Nanobody design against an archaeal histone-fold protein

The target is an archaeal protein of the histone-like transcription factor (CBF/NF-Y) and archaeal histone family: MAKNELPLASVARLLKNVGAQRISDKAVVAYAEVLEEAATKLSIEAVDIAKNSGRKTIKDTDIKLALASICTCKK

The starting nanobody, numbered sequentially along its chain, is: QVQLVESGGGLVQAGGSLRLSCAASRRSFEIYSMAWFRQAPGKEREFVAKIYWLFGVTTYGDSVKGRFTISRDKGKNTVYLQMDSLKPEDTAVYYCAARVVLELDGKVKILVYWGQGTQVTVSS

Structure prediction before any mutation:
Amino acid sequence: MAKNELPLASVARLLKNVGAQRISDKAVVAYAEVLEEAATKLSIEAVDIAKNSGRKTIKDTDIKLALASICTCKK
Amino acid sequence: QVQLVESGGGLVQAGGSLRLSCAASRRSFEIYSMAWFRQAPGKEREFVAKIYWLFGVTTYGDSVKGRFTISRDKGKNTVYLQMDSLKPEDTAVYYCAARVVLELDGKVKILVYWGQGTQVTVSS
Repeated sequence: MAKNELPLASVARLLKNVGAQRISDKAVVAYAEVLEEAATKLSIEAVDIAKNSGRKTIKDTDIKLALASICTCKK
Repeated sequence: QVQLVESGGGLVQAGGSLRLSCAASRRSFEIYSMAWFRQAPGKEREFVAKIYWLFGVTTYGDSVKGRFTISRDKGKNTVYLQMDSLKPEDTAVYYCAARVVLELDGKVKILVYWGQGTQVTVSS
């Protein structure tokens, strides 16, 4: 119940890999929570894509298509 | 200390509707998500619905999908559960839960707080 779905060390490493020198404990937790919510939204879309294709198995193409359908990165 | 106060439970006939509310009491913490669980006599506690606080993404248990809707009011630190098309099988004590971040003894902690529960009884 209190456990994050995403390991805190893993999400902290993502920040360090792009140049973060120091990361507060609150920042790591906030990042993990933001990522979990975003991943949940993407997962819902991927499941719907598989369902609409008559499948129960999630394919890598479902993940990629789900990302494209929810990403508004340009604007 | 965080307190969660549920309300809105009661007795309703099958096919009817109820709306549950759960308010979180204080400002010294950040809510990351809130959820509803339920427990019928002699059964394990069952996940009902969850809402993430930042963007409002929702998930549902299979047995309630399409009939129940979870929502939140960020300004009131309150989560709601709209329960439609109620069945006798929905009879249970409904518990509100909140996943929060706070500082205890100088350390950041992620904690889950639970409400006391509210009874929902669906008669046939």

All structures and outcomes here are computed rather than measured, with each effect judged by comparing predicted interfaces.

1. What happens when the binder receives Leu54Lys in CDR2 and Val101Leu in CDR3? Leu54 grazes the target's Val34 and Glu37, and Val101 grazes its Val29. The pair is strongly disfavored by the calculation, and the starting design stands. The variant cannot be placed reliably on the target, so contacts offer no explanation, although a lysine near a glutamate might seem a natural match.

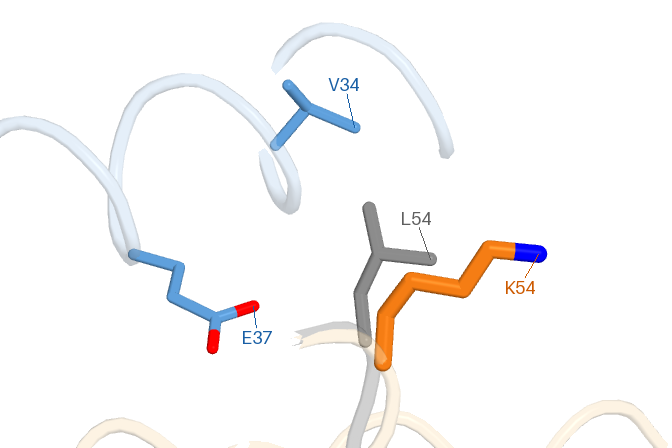
Leu54Lys is laid onto the earlier pose near target Val34 and Glu37, with the old side chain gray, the new one orange and target residues blue. The close-ups each come from a single predicted structure, whose polar contacts are dashed; some don't hold up in repeat predictions, and the text doesn't count them.

2. How do the aromatic substitutions Tyr32Trp in CDR1 and Phe55Tyr in CDR2 fare? Tyr32 rests against the target's Val29, Ala30 and Glu33, while Phe55 lies on its Glu37 and hydrogen-bonds to it through the backbone. The calculation favors the pair, and both are carried forward. Trp32 meets the target's Asn4, Ala32, Glu33 and Glu36, and Tyr55 keeps the old contacts. The binder's Arg99 leaves target Glu33 and Asn4 and takes over the Glu36 salt bridge from binder Lys50. Binder Glu103 also pairs with target Lys26. The larger indole may help by spanning the target's helix and N-terminal loop, but neither substitution is tested alone.

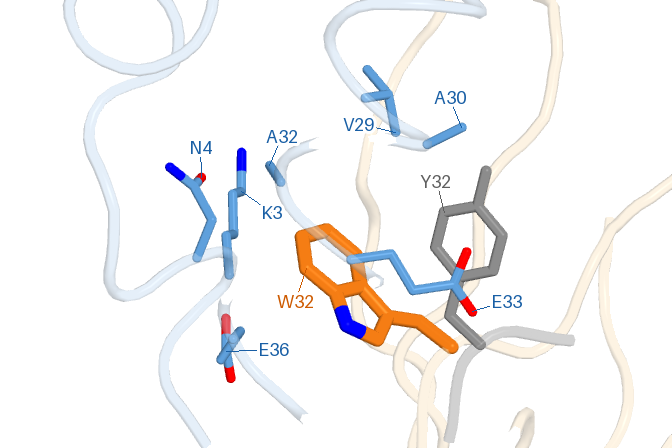
Tyr32Trp is shown with target Asn4, Val29, Ala30, Ala32, Glu33 and Glu36.

3. What do Tyr55Phe and Val57Thr do to CDR2? Both old residues touch the target's Glu37 and bond to it through their backbones, and Val57 also leans on its Thr40 and Lys41. This round is disfavored by the calculation, so neither is kept. The contacts do not explain why, since they persist and Thr57 even adds a hydrogen bond to Glu37. Burying a polar hydroxyl may cost more than that bond returns, or the tyrosine may be missed.

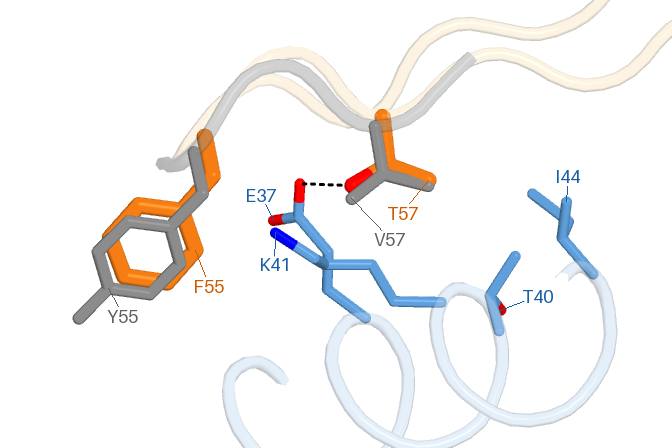
Val57Thr and Tyr55Phe appear beside target Glu37, Thr40, Lys41 and Ile44.

4. What comes of two alanines, Ser33Ala in CDR1 and Gly56Ala in CDR2? Ser33 only brushes the target's Met1, and the Gly56 backbone hydrogen-bonds to its Glu37. Favored by the calculation, the variant becomes the best design so far. Both alanines keep those contacts, while binder Lys50 settles against target Met1 and binder Leu54 against target Glu33. The benefit may be indirect, through slight reshaping or stiffening of the loops.

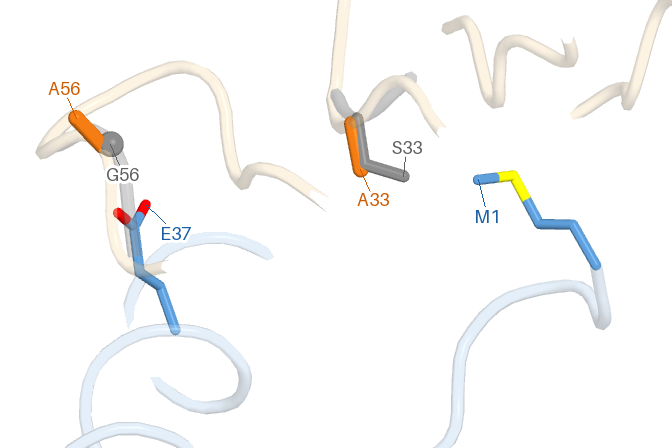
Gly56Ala and Ser33Ala are drawn with target Met1 and Glu37.

5. How does Glu30Ser in CDR1 fare together with Ala56Gly in CDR2? Glu30 has no lasting contact with the target, and Ala56 makes the backbone bond to target Glu37. The calculation is essentially indifferent, and the best design so far is unchanged. Ser30 also stays clear, and Gly56 keeps the bond, which needs no side chain. This hints that position 33 mattered more in round 4, unless the present substitutions offset each other.

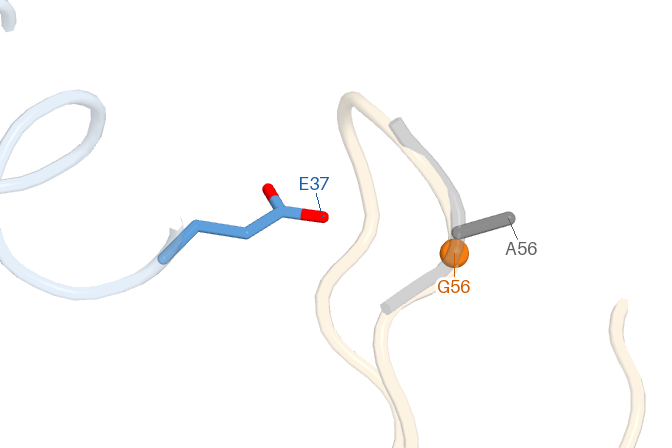
Ala56Gly is shown next to target Glu37.

6. What follows from Tyr55Phe in CDR2 with Val112Tyr in CDR3? Tyr55 lies against the target's Glu37, and Val112 against its Met1. The calculation disfavors the combination, and it is dropped. Phe55 keeps the Glu37 contacts, while Tyr112 covers the target's Met1, Ala2 and Lys3 and bonds to its Asn4 backbone. Binder Lys50 and Arg99 regain their starting salt bridges, but binder Trp32 loses target Asn4, Ala32 and Glu36. The new ring may disturb the tryptophan's fit, although Phe55, shared with round 3, is also suspect.

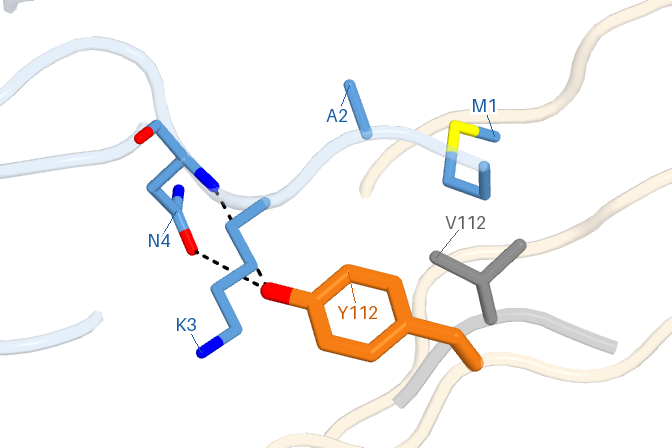
Val112Tyr is drawn with target Met1, Ala2, Lys3 and Asn4.

7. How does CDR3 respond to Arg99Tyr and Ile110Val? Arg99 hydrogen-bonds to the target's backbone at Ala2 and Lys3 and forms a salt bridge with its Glu36. Ile110 nestles among the target's Asn4, Leu8 and Val29. The result is heavily disfavored by the calculation and is set aside. No trustworthy complex emerges. Tyrosine cannot supply arginine's charge and valine fills less space than isoleucine, so either could be responsible.

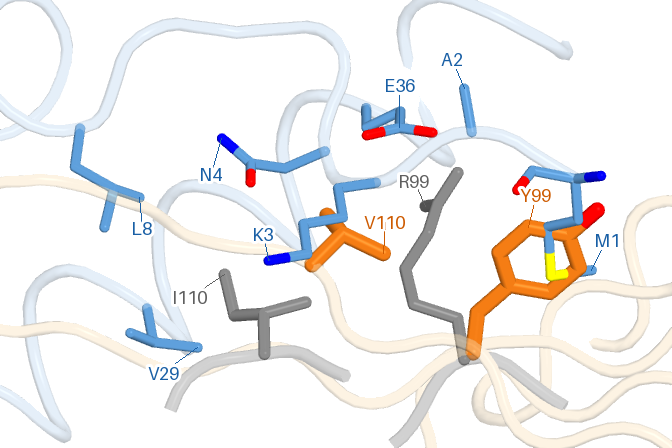
Arg99Tyr and Ile110Val are laid onto the earlier pose among target Met1 to Asn4, Leu8, Val29 and Glu36.

8. What about Ala98Ser and Ile110His, also in CDR3? Ala98 is only just in touch with the target's Met1, while Ile110 sits against its Asn4, Leu8 and Val29. The calculation strongly disfavors them, and neither is retained. The binding position becomes uncertain. A flat, polar imidazole probably suits the leucine and valine less well than a branched hydrocarbon does, though the serine may contribute.

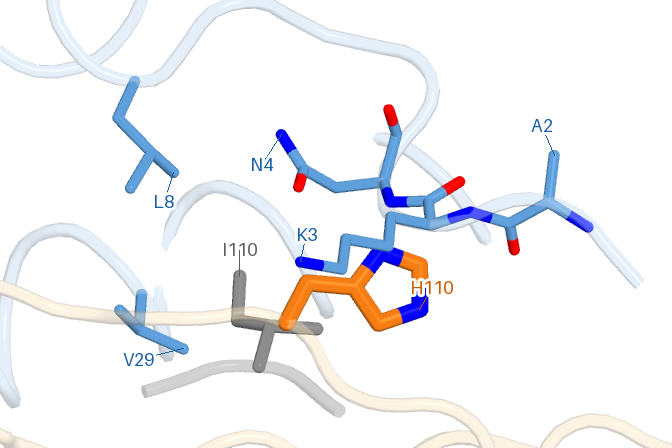
Ile110His is laid onto the earlier pose near target Asn4, Leu8 and Val29.

9. Where do Glu30Ser and Ala33Ile take CDR1? Glu30 has no steady partner on the target, and Ala33 skims target Met1. This pair is favored by the calculation and joins the best design so far. Ser30 remains unengaged, while Ile33 lightly reaches the target's Met1 and Glu36. Binder Lys50 loses target Met1, and binder Ile110 loses target Leu8. Since Glu30Ser was part of a neutral round, Ile33 is the likelier contributor, perhaps by filling spare room, but such faint contacts explain little.

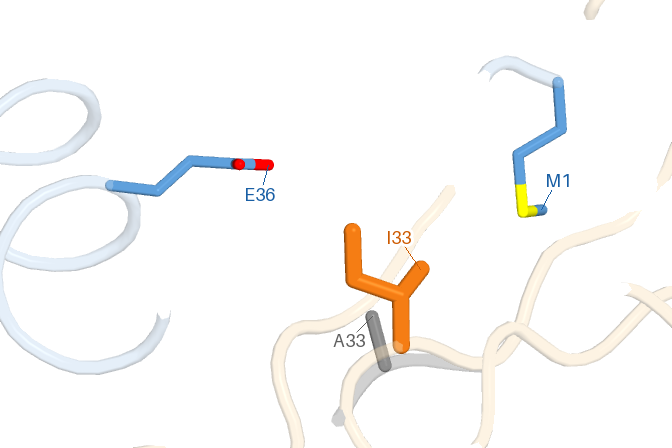
Ala33Ile appears with target Met1 and Glu36.

10. What is the effect of Tyr52Thr in CDR2 and Ile110Lys in CDR3? Tyr52 lies along the target's Glu36, Glu37 and Thr40, hydrogen-bonding to Glu36 and Thr40. Ile110 now contacts the target's Lys3, Asn4 and Val29. Sharply disfavored by the calculation, both are discarded. The predicted arrangement is too uncertain to read. Threonine is probably too short to replace tyrosine's bonds, and lysine would bring a positive charge close to target Lys3.

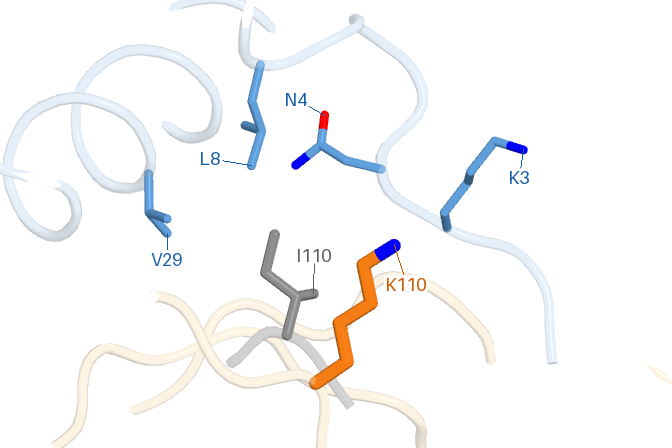
Ile110Lys is shown with target Lys3, Asn4, Leu8 and Val29.

11. What does an extra carbon at each site do in Val57Leu and Val108Ile? In CDR2, Val57 touches the target's Glu37, Thr40 and Lys41, with a backbone bond to Glu37. In CDR3, Val108 rests on the target's Asp25 and Lys26. The calculation disfavors this round by a wide margin, leaving the best design so far in place. No dependable binding mode is found. Both substitutions preserve hydrophobic character, so a tight fit at one site or both is a plausible cause.

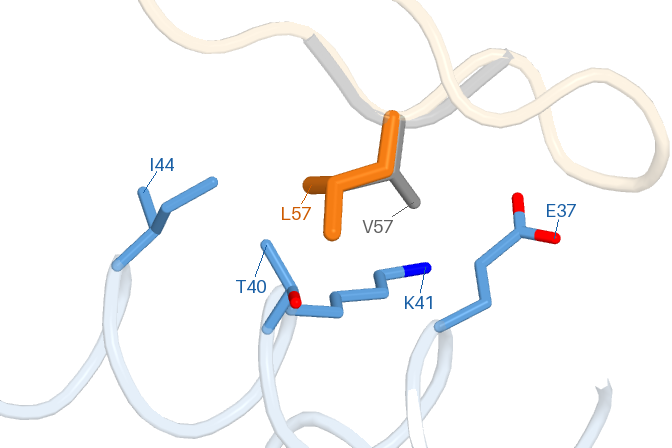
Val57Leu is laid onto the earlier pose beside target Glu37, Thr40, Lys41 and Ile44.

12. How does CDR2 take the polar substitutions Leu54Ser and Ala56Glu? Leu54 leans on the target's Glu33, and the Ala56 backbone bonds to its Glu37. They are strongly disfavored by the calculation and go no further. The variant has no reliable placement. Glu56 would put a negative charge beside an acidic stretch of helix. Ser54, like the lysine in round 1, also gives up a hydrophobic side chain that may help seat the loop.

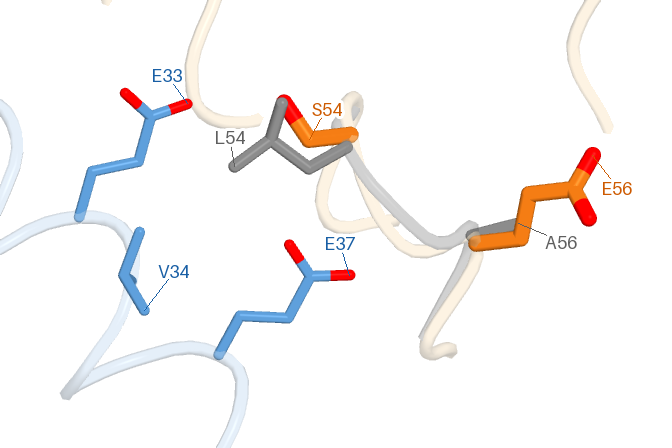
Leu54Ser and Ala56Glu are laid onto the earlier pose by target Glu33, Val34 and Glu37.

13. What results from Ala98Gly and Ile110Met in CDR3? Ala98 brushes the target's Met1, and Ile110 fits against its Lys3, Asn4 and Val29. The calculation heavily disfavors the pair, which is not kept. Gly98 still brushes Met1, but Met110 retains only Asn4. New contacts from binder Arg99 to target Asn4 and binder Trp114 to target Met1 evidently do not compensate. Together with the other replacements at 110, this suggests that isoleucine's size and branching matter, though glycine may also loosen the loop.

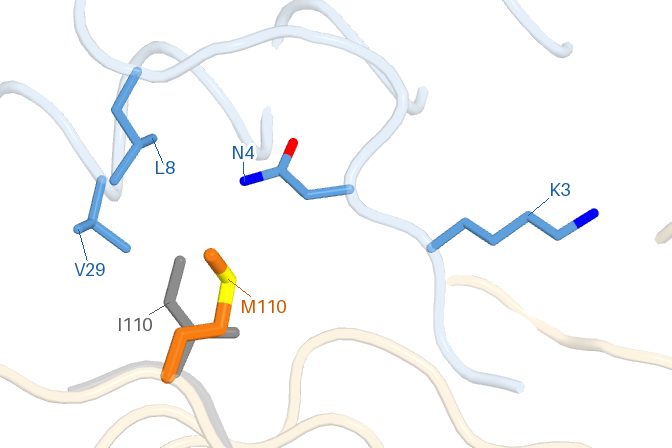
Ile110Met is drawn among target Lys3, Asn4, Leu8 and Val29.

14. What happens when the arginine is relocated by Tyr52Arg in CDR2 and Arg99Ile in CDR3? Tyr52 hydrogen-bonds to the target's Glu36 and Thr40, while Arg99 links Glu36 to the target's N-terminal backbone. This variant is strongly disfavored by the calculation and is left behind. Its position on the target is unresolved. Isoleucine cannot make arginine's polar contacts, and a flexible arginine at 52 probably cannot reproduce the fit of a ring.

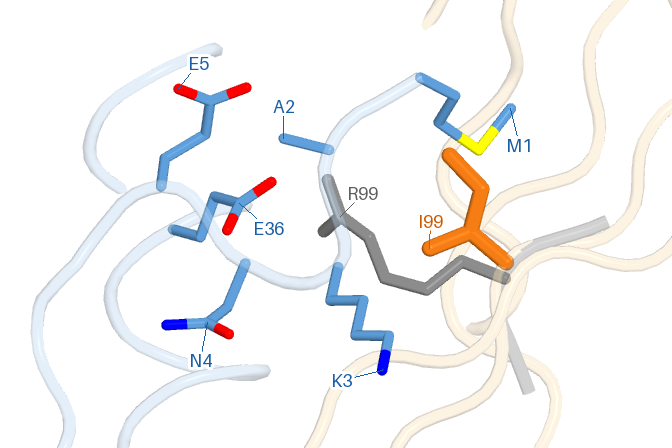
Arg99Ile is laid onto the earlier pose near target Met1 to Glu5 and Glu36.

15. How do Tyr55Leu in CDR2 and Arg99Lys in CDR3 compare with the residues they replace? Tyr55 covers the target's Glu37, and Arg99 holds its Glu36 and the backbone of its Ala2 and Lys3. The calculation disfavors them by a large margin, so the old residues stay. Leu55 preserves the Glu37 contacts. Lys99 bonds to the target's Asn4 and the backbone of Met1 and Lys3, but lacks the Glu36 salt bridge, and binder Ile110 loses target Asn4. Arginine's broad guanidinium may be needed to join loop and helix at once, though the lost ring at 55 could also matter.

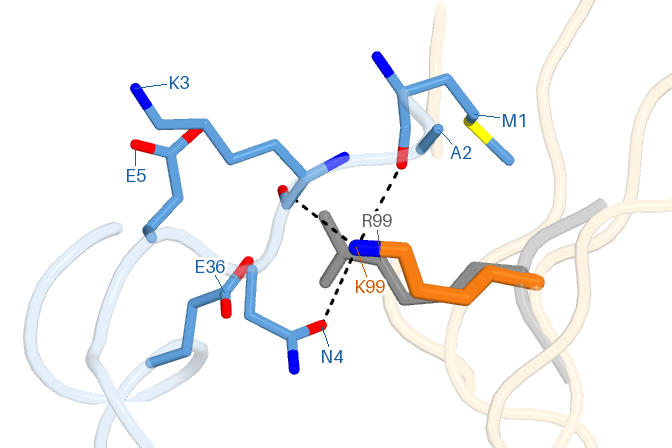
Arg99Lys is shown with target Met1 to Glu5 and Glu36.

16. What do Val57Phe in CDR2 and Val112Gly in CDR3 bring? Val57 sits against the target's Glu37, Thr40 and Lys41, and Val112 against its Met1 and Lys3. Both are dropped, as the pair is strongly disfavored by the calculation. No credible complex is predicted. Phenylalanine may crowd the helix, as suspected for leucine, while glycine removes the side chain that supports the target's N-terminus.

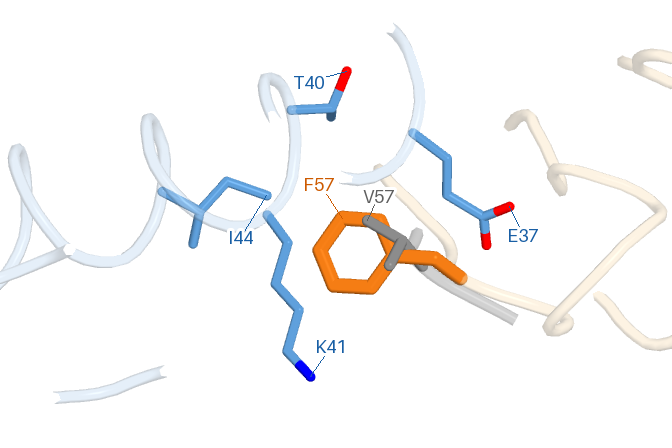
Val57Phe is drawn beside target Glu37, Thr40, Lys41 and Ile44.

The best design overall comes from round 9 and carries Glu30Ser, Tyr32Trp, Ser33Ile, Phe55Tyr and Gly56Ala. The calculation favors it greatly over the start, although its predicted interface is only moderately confident.

Its sequence is: QVQLVESGGGLVQAGGSLRLSCAASRRSFSIWIMAWFRQAPGKEREFVAKIYWLYAVTTYGDSVKGRFTISRDKGKNTVYLQMDSLKPEDTAVYYCAARVVLELDGKVKILVYWGQGTQVTVSS

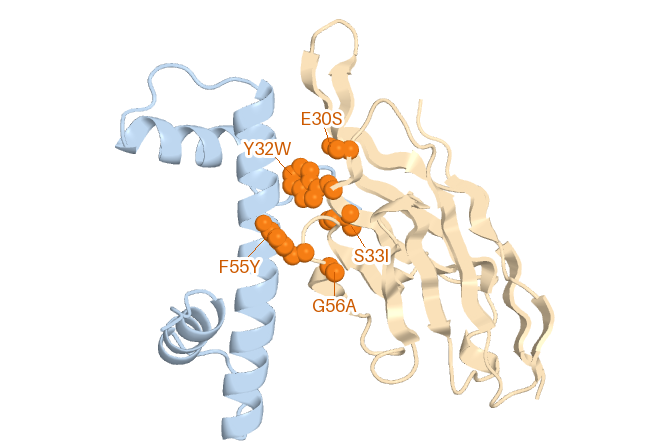
The final complex shows the target in pale blue, the binder in pale orange and the side chains that differ from the start as orange spheres.

What, then, does this target want from a binder? The predictions favor one that holds the acidic helix face around Glu33, Glu36 and Glu37 together with the N-terminal loop. On the binder, Arg99 links these through a salt bridge and bonds to the target's backbone, and the large ring of Trp32 spans both. Binder Tyr52 supplies a ring and hydrogen bonds for target Glu36 and Thr40, while the backbone of binder positions 55 to 57 holds target Glu37. The favored side chains there are tyrosine at 55, alanine or glycine at 56 and valine at 57.

Around this core, the predictions favor closely fitting hydrophobic binder residues: Ile33, Leu54, Val108, Val112 and especially Ile110, which meets target Val29 and the N-terminal loop. Binder Glu103 complements target Lys26. They argue against replacing binder Arg99, Tyr52 or Ile110, adding bulk at 57, resizing 112, making 54 polar or placing an acid at 56. Because every round changes two residues, each single-position preference remains an inference.